The target was an IS200/IS605 family transposase from Bacteroidota.

Target sequence: MKRNYIALHVHLIWTTKNKTPFLEAKYRYPLLEHIRETALLKGIKIRIVNGVEDHLHCLVSLHPTQSIADVMKSIKGESSRWINQQRWFGKDFEWQDGYGAISVSPQHFARTTQYIFNQEVHHASQNLEDELKIFEQFADEIE

Starting minibinder sequence: MTEAERRSARRFNIAQIIEGLGDEESMDLVIEVYAELYPELSDETLDELYDALREAYDAGEDAEEIAERLLDIIEAA

All structures and binding effects described here were computed rather than measured.

The first mutant, Q16S+E36Q, was a predicted step back from its parent, the starting design. It shortened a polar side chain on the binder's first helix and removed a negative charge from the second. Neither design could be placed reliably on the target, so no contacts explained the decline.

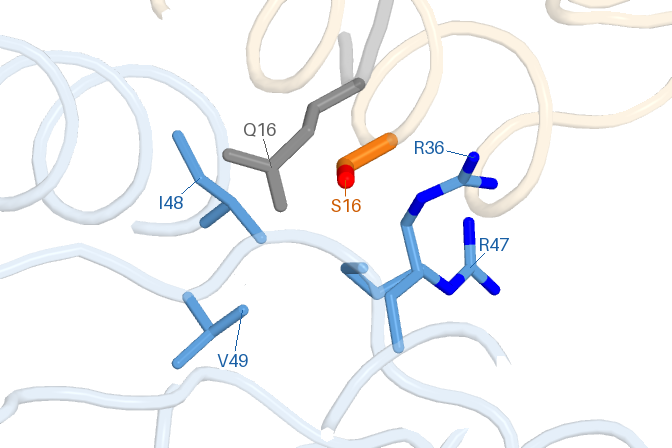
Q16S near target R36, R47, I48 and V49, with the old side chain in gray, the new one in orange and target residues in blue. The close-ups each come from a single predicted structure, whose polar contacts are dashed; the text follows the consensus of the predictions, so the two can differ.

Next came F12P+G20A, whose modelled binding was weaker than the parent's. Both mutations lay in the first helix, and the binding mode remained uncertain. Proline removed an aromatic ring and tends to break helices, whereas alanine generally steadies them, but this pair by itself could not separate the two effects.

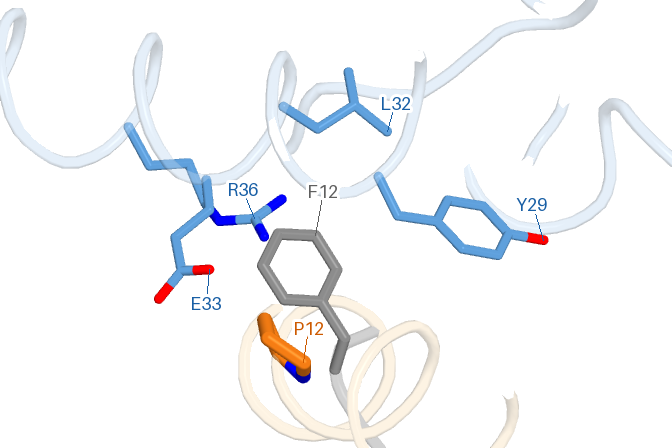
F12P beside target Y29, L32, E33 and R36.

Judged against the parent, F12Y+E36R had a looser predicted hold on the target. It added a hydroxyl to the ring on the first helix and reversed a charge on the second. Without a dependable model of the complex, neither mutation could be blamed.

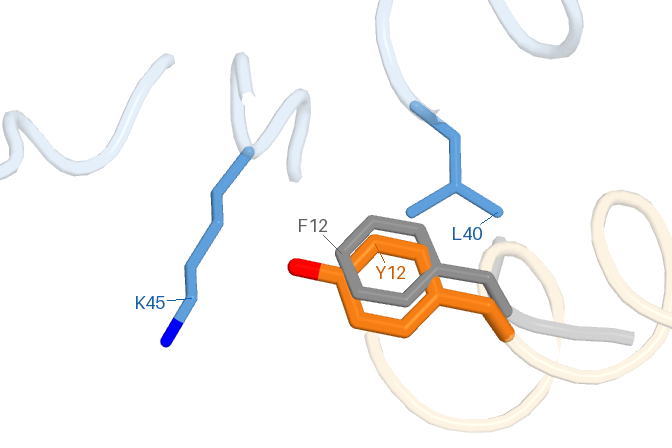
F12Y near target L40 and K45, with the parent laid onto the mutant's pose.

With I17W+G20D in place, the binder was expected to bind worse. Its first helix gained a bulky ring and a negative charge about a turn apart. Either could be hard to bury at an interface, though the placement was too uncertain to tell.

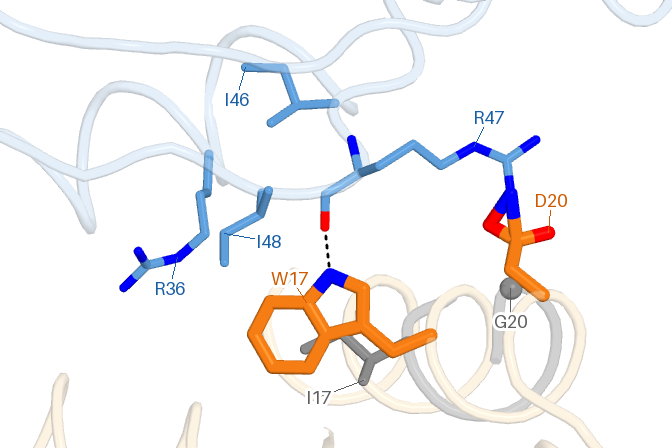
I17W+G20D near target R36, I46, R47 and I48, with the parent laid onto the mutant's pose.

F12R was computed to bind more weakly than the parent. Again there were no trustworthy contacts to compare. As a single mutation, however, it suggested that binder position 12 was better served by a hydrophobic ring than by a flexible, charged chain.

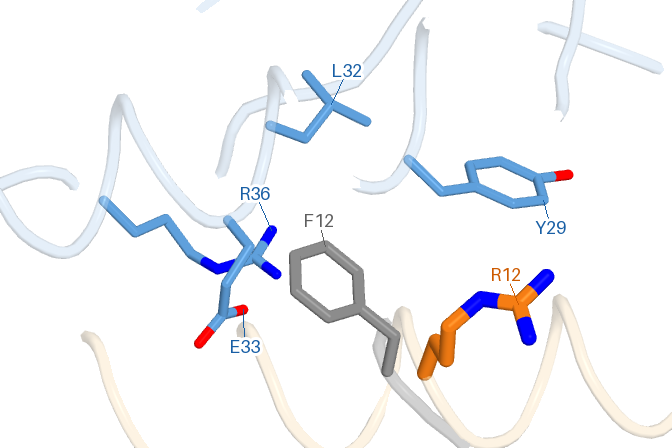
F12R beside target Y29, L32, E33 and R36.

For I14K, predicted affinity was reduced. A branched hydrophobic residue on the first helix became a charged one, which may have disturbed packing within the binder or against the target. The unsettled models could not distinguish these possibilities.

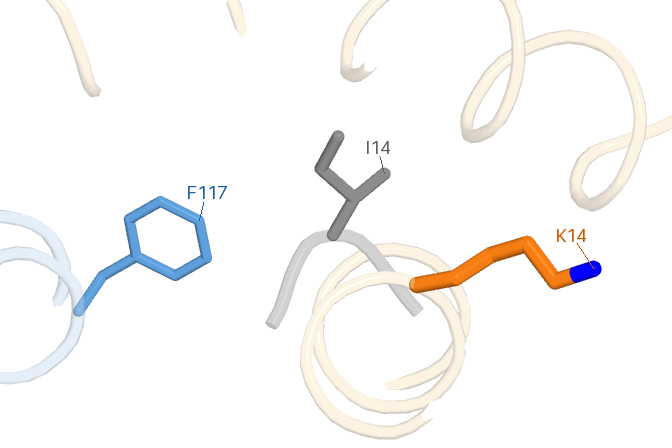
I14K beside target F117.

G20Y marked a regression in modelled binding. It put a large aromatic group at a site on the first helix that had carried no side chain. Crowding was a possible cause, but no reliable complex was available to confirm it.

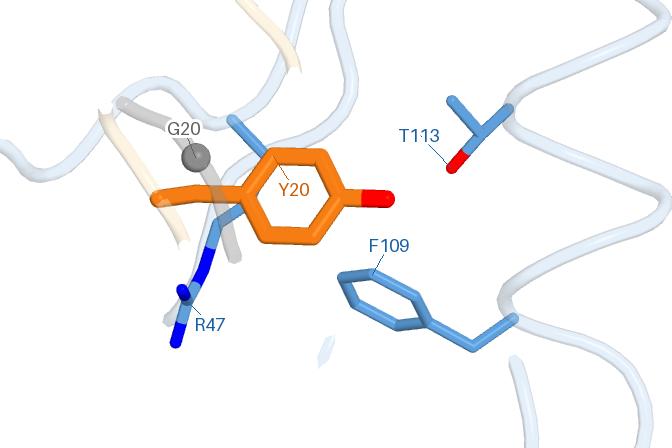
G20Y near target R47, F109 and T113.

When G20A was assessed alone, its predicted binding was far stronger than the parent's, and it became the new parent. The binder now took up a well-defined position, with a backbone hydrogen bond linking its A20 to R47 on a target strand. Alanine probably stiffened the helix while remaining small enough to fit where tyrosine had fared poorly. The result also implicated proline in the decline of F12P+G20A.

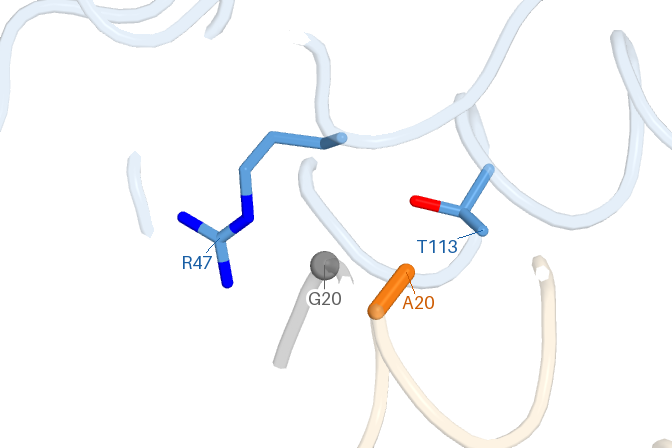
G20A near target R47 and T113.

Compared with this parent, Y34I had a computed hold that was neither appreciably firmer nor looser, and it was not carried forward. Y34, on the binder's second helix, had rested against target F117, whereas I34 made no consistent contact with the target. In this background, the contact between the two rings appeared dispensable.

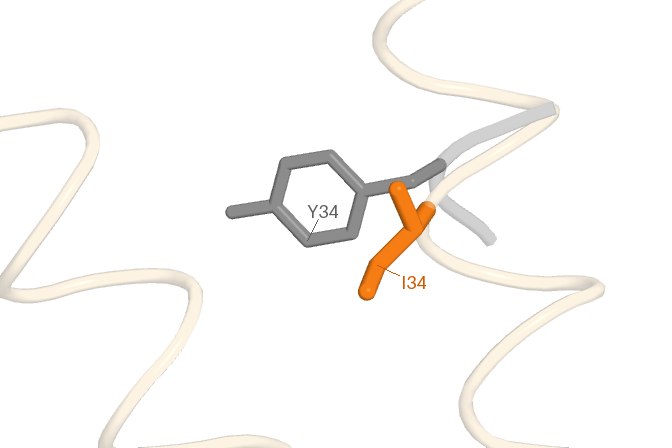
Y34I with the parent laid onto the mutant's pose and no target residue close enough to be drawn.

Carrying A9L, the binder was expected to bind far worse. A9, on the first helix, had nestled against target Y29, and with leucine there the complex could no longer be modelled reliably. A methyl group may have been all that fitted comfortably beside that ring, so a larger hydrophobic residue could have pushed the surfaces apart.

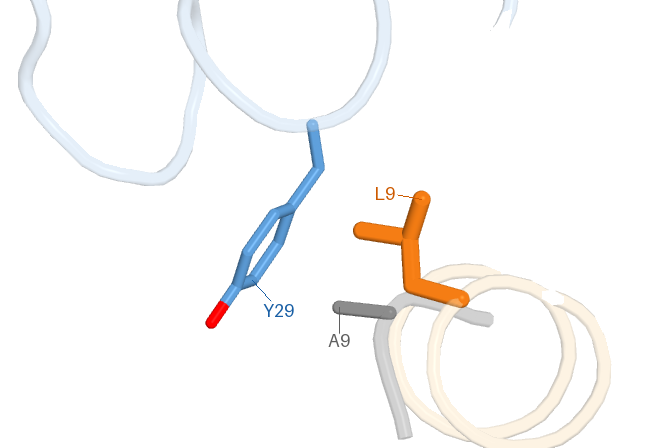
A9L beside target Y29.

F12M+I14V bound much more weakly than the parent in the predictions and lost its defined placement. Binder F12 had lain against Y29, L32, E33 and R36 along a target helix, while binder I14 had only grazed target F117. A flat, rigid ring suits such a broad patch, which may also explain the poor showing of proline and arginine at position 12. Methionine was thus the likelier culprit, although the shortening at position 14 was not tested separately.

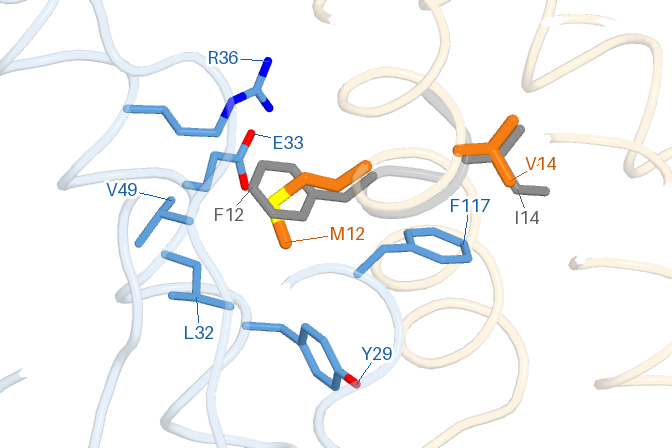
F12M+I14V among target Y29, L32, E33, R36, V49 and F117.

Predicted affinity for A9T+E36R was lower. On the binder's first helix, T9 still met target Y29, but nearby N13 no longer did. On the second, E36 had brushed target N118 and V121, and its arginine replacement brushed only N118. The branched threonine may have nudged the helix away from Y29, consistent with limited room at position 9, but the charge reversal could also have contributed.

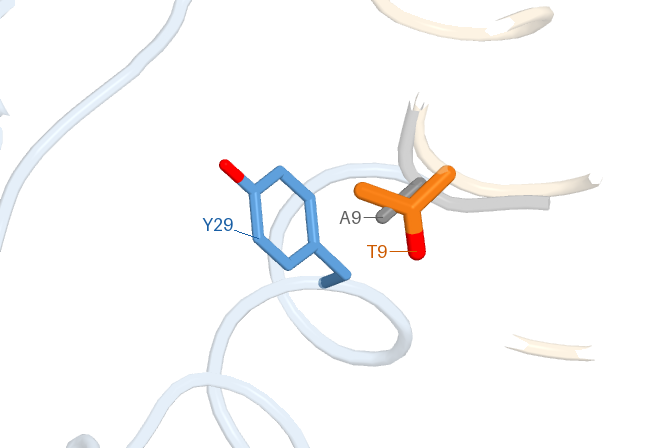
A9T beside target Y29.

A20D was a large setback in computed binding. The parent's backbone hydrogen bond to target R47 gave way to an uncertain binding mode. Aspartate might seem a natural partner for arginine, but it is costly to strip of water and favors helices less than alanine does. Together with glycine and tyrosine, it suggested that this site preferred a small, uncharged, helix-forming residue.

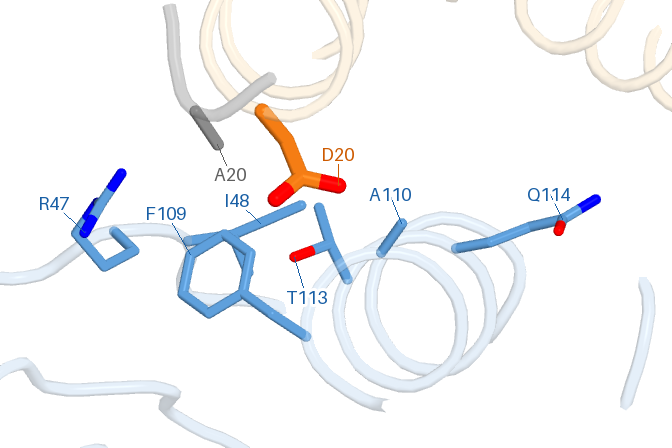
A20D near target R47, I48, F109, A110, T113 and Q114, with the mutant laid onto the parent's pose.

In the case of V33A, modelled binding was far stronger, and the mutation joined G20A in the parent. V33, on the binder's second helix, had pressed against target F117 and N118. Alanine kept the F117 contact and made a backbone hydrogen bond to N118. Binder E32 gained a salt bridge to target R111 and a hydrogen bond to target Q114, which also formed a backbone hydrogen bond with binder L29. Meanwhile, binder F12 and N13 lost touch with target Y29. Trimming the valine apparently let the second helix settle within reach of polar partners, at some cost to the first.

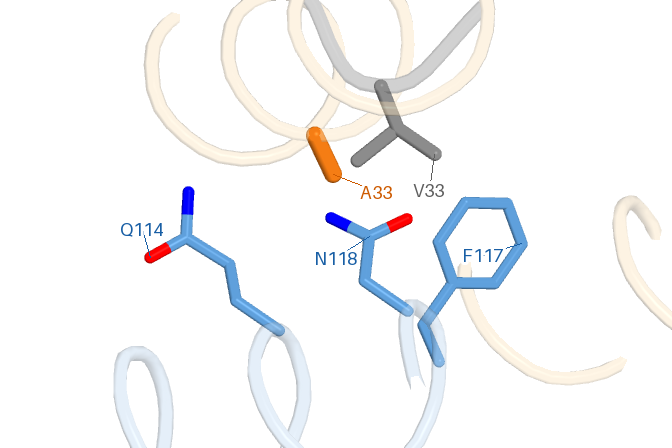
V33A beside target Q114, F117 and N118.

Set against that parent, Y34I+L37Q had a much firmer predicted hold, and both mutations were carried forward. Binder L37 had simply leaned on target F117. Q37 lay against F117 and V121, hydrogen-bonded to the F117 backbone, and engaged target N118 through side-chain and backbone hydrogen bonds. Binder I34 only skimmed F117, where tyrosine had made fuller contact. On the first helix, F12, I14 and I17 gained packing against target Y29, F117 and T113, respectively. Glutamine's ability to both pack and hydrogen-bond offered a likely explanation, since Y34I alone had been neutral. That test had used a different parent, however, so the credit could not be divided.

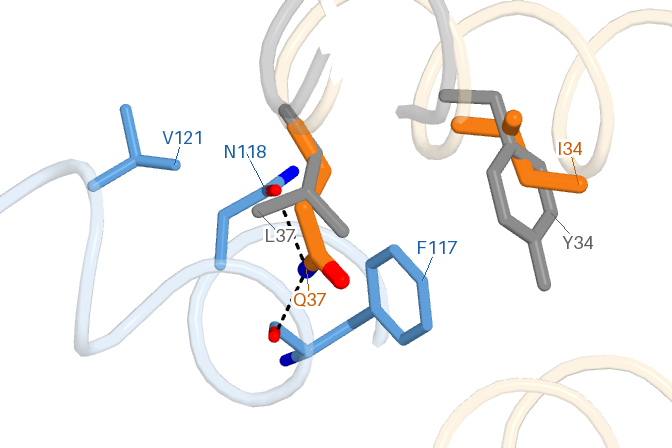
Y34I+L37Q beside target F117, N118 and V121.

With L29A+I34Y, the binder was expected to bind worse, and the parent was retained. On the second helix, A29 preserved leucine's backbone hydrogen bond to target Q114, and the restored Y34 again sat against target F117. However, binder F12, I14 and I17 lost the packing they had just gained. The bulkier tyrosine may have improved its own contact at the first helix's expense, though the loss of leucine could also have mattered.

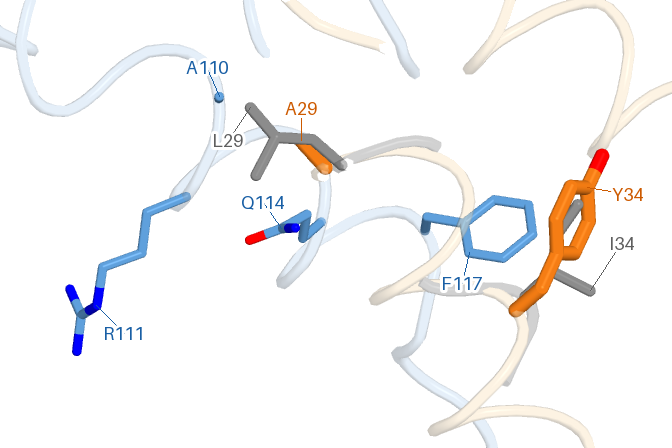
L29A+I34Y near target A110, R111, Q114 and F117.

The best design of the series was G20A+V33A+Y34I+L37Q, which had a confidently modelled interface and was predicted to bind far better than the starting design.

Final sequence: MTEAERRSARRFNIAQIIEALGDEESMDLVIEAIAEQYPELSDETLDELYDALREAYDAGEDAEEIAERLLDIIEAA

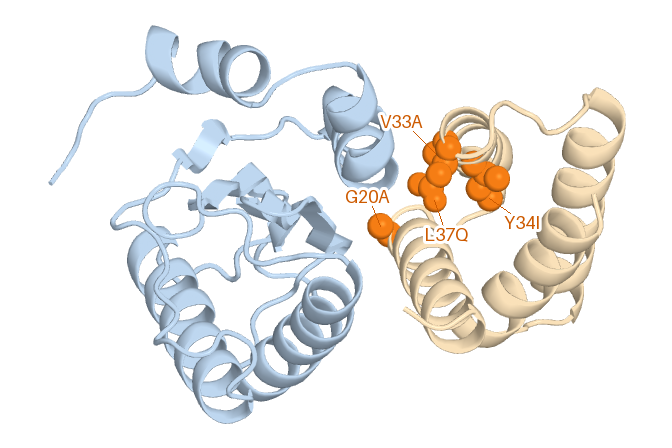
The final complex, with the target in pale blue, the binder in pale orange and the side chains changed by G20A+V33A+Y34I+L37Q as orange spheres.

For this target, the predictions favored two binder helices that combined hydrophobic packing with small residues at points of close approach. On the first helix, they favored phenylalanine at position 12 against target Y29, L32, E33 and R36, with alanines at position 9 beside target Y29 and position 20 beside target R47. In the final model, binder Q16 hydrogen-bonded to target R36 and the V49 backbone, a reach that serine would probably lack. Binder I17 and L21 covered the target surface around T113.

On the second helix, the predictions favored alanine at position 33 and glutamine at 37, accompanied by isoleucine at 34. Binder A33 and Q37 joined N13 and I14 around target F117, while binder E32 and E36 hydrogen-bonded to target Q114 and N118, respectively. The changes to avoid, on this computed evidence, were added bulk at position 9, replacement of F12, lysine at 14, glycine, tyrosine or aspartate at 20, and the branched valine at 33.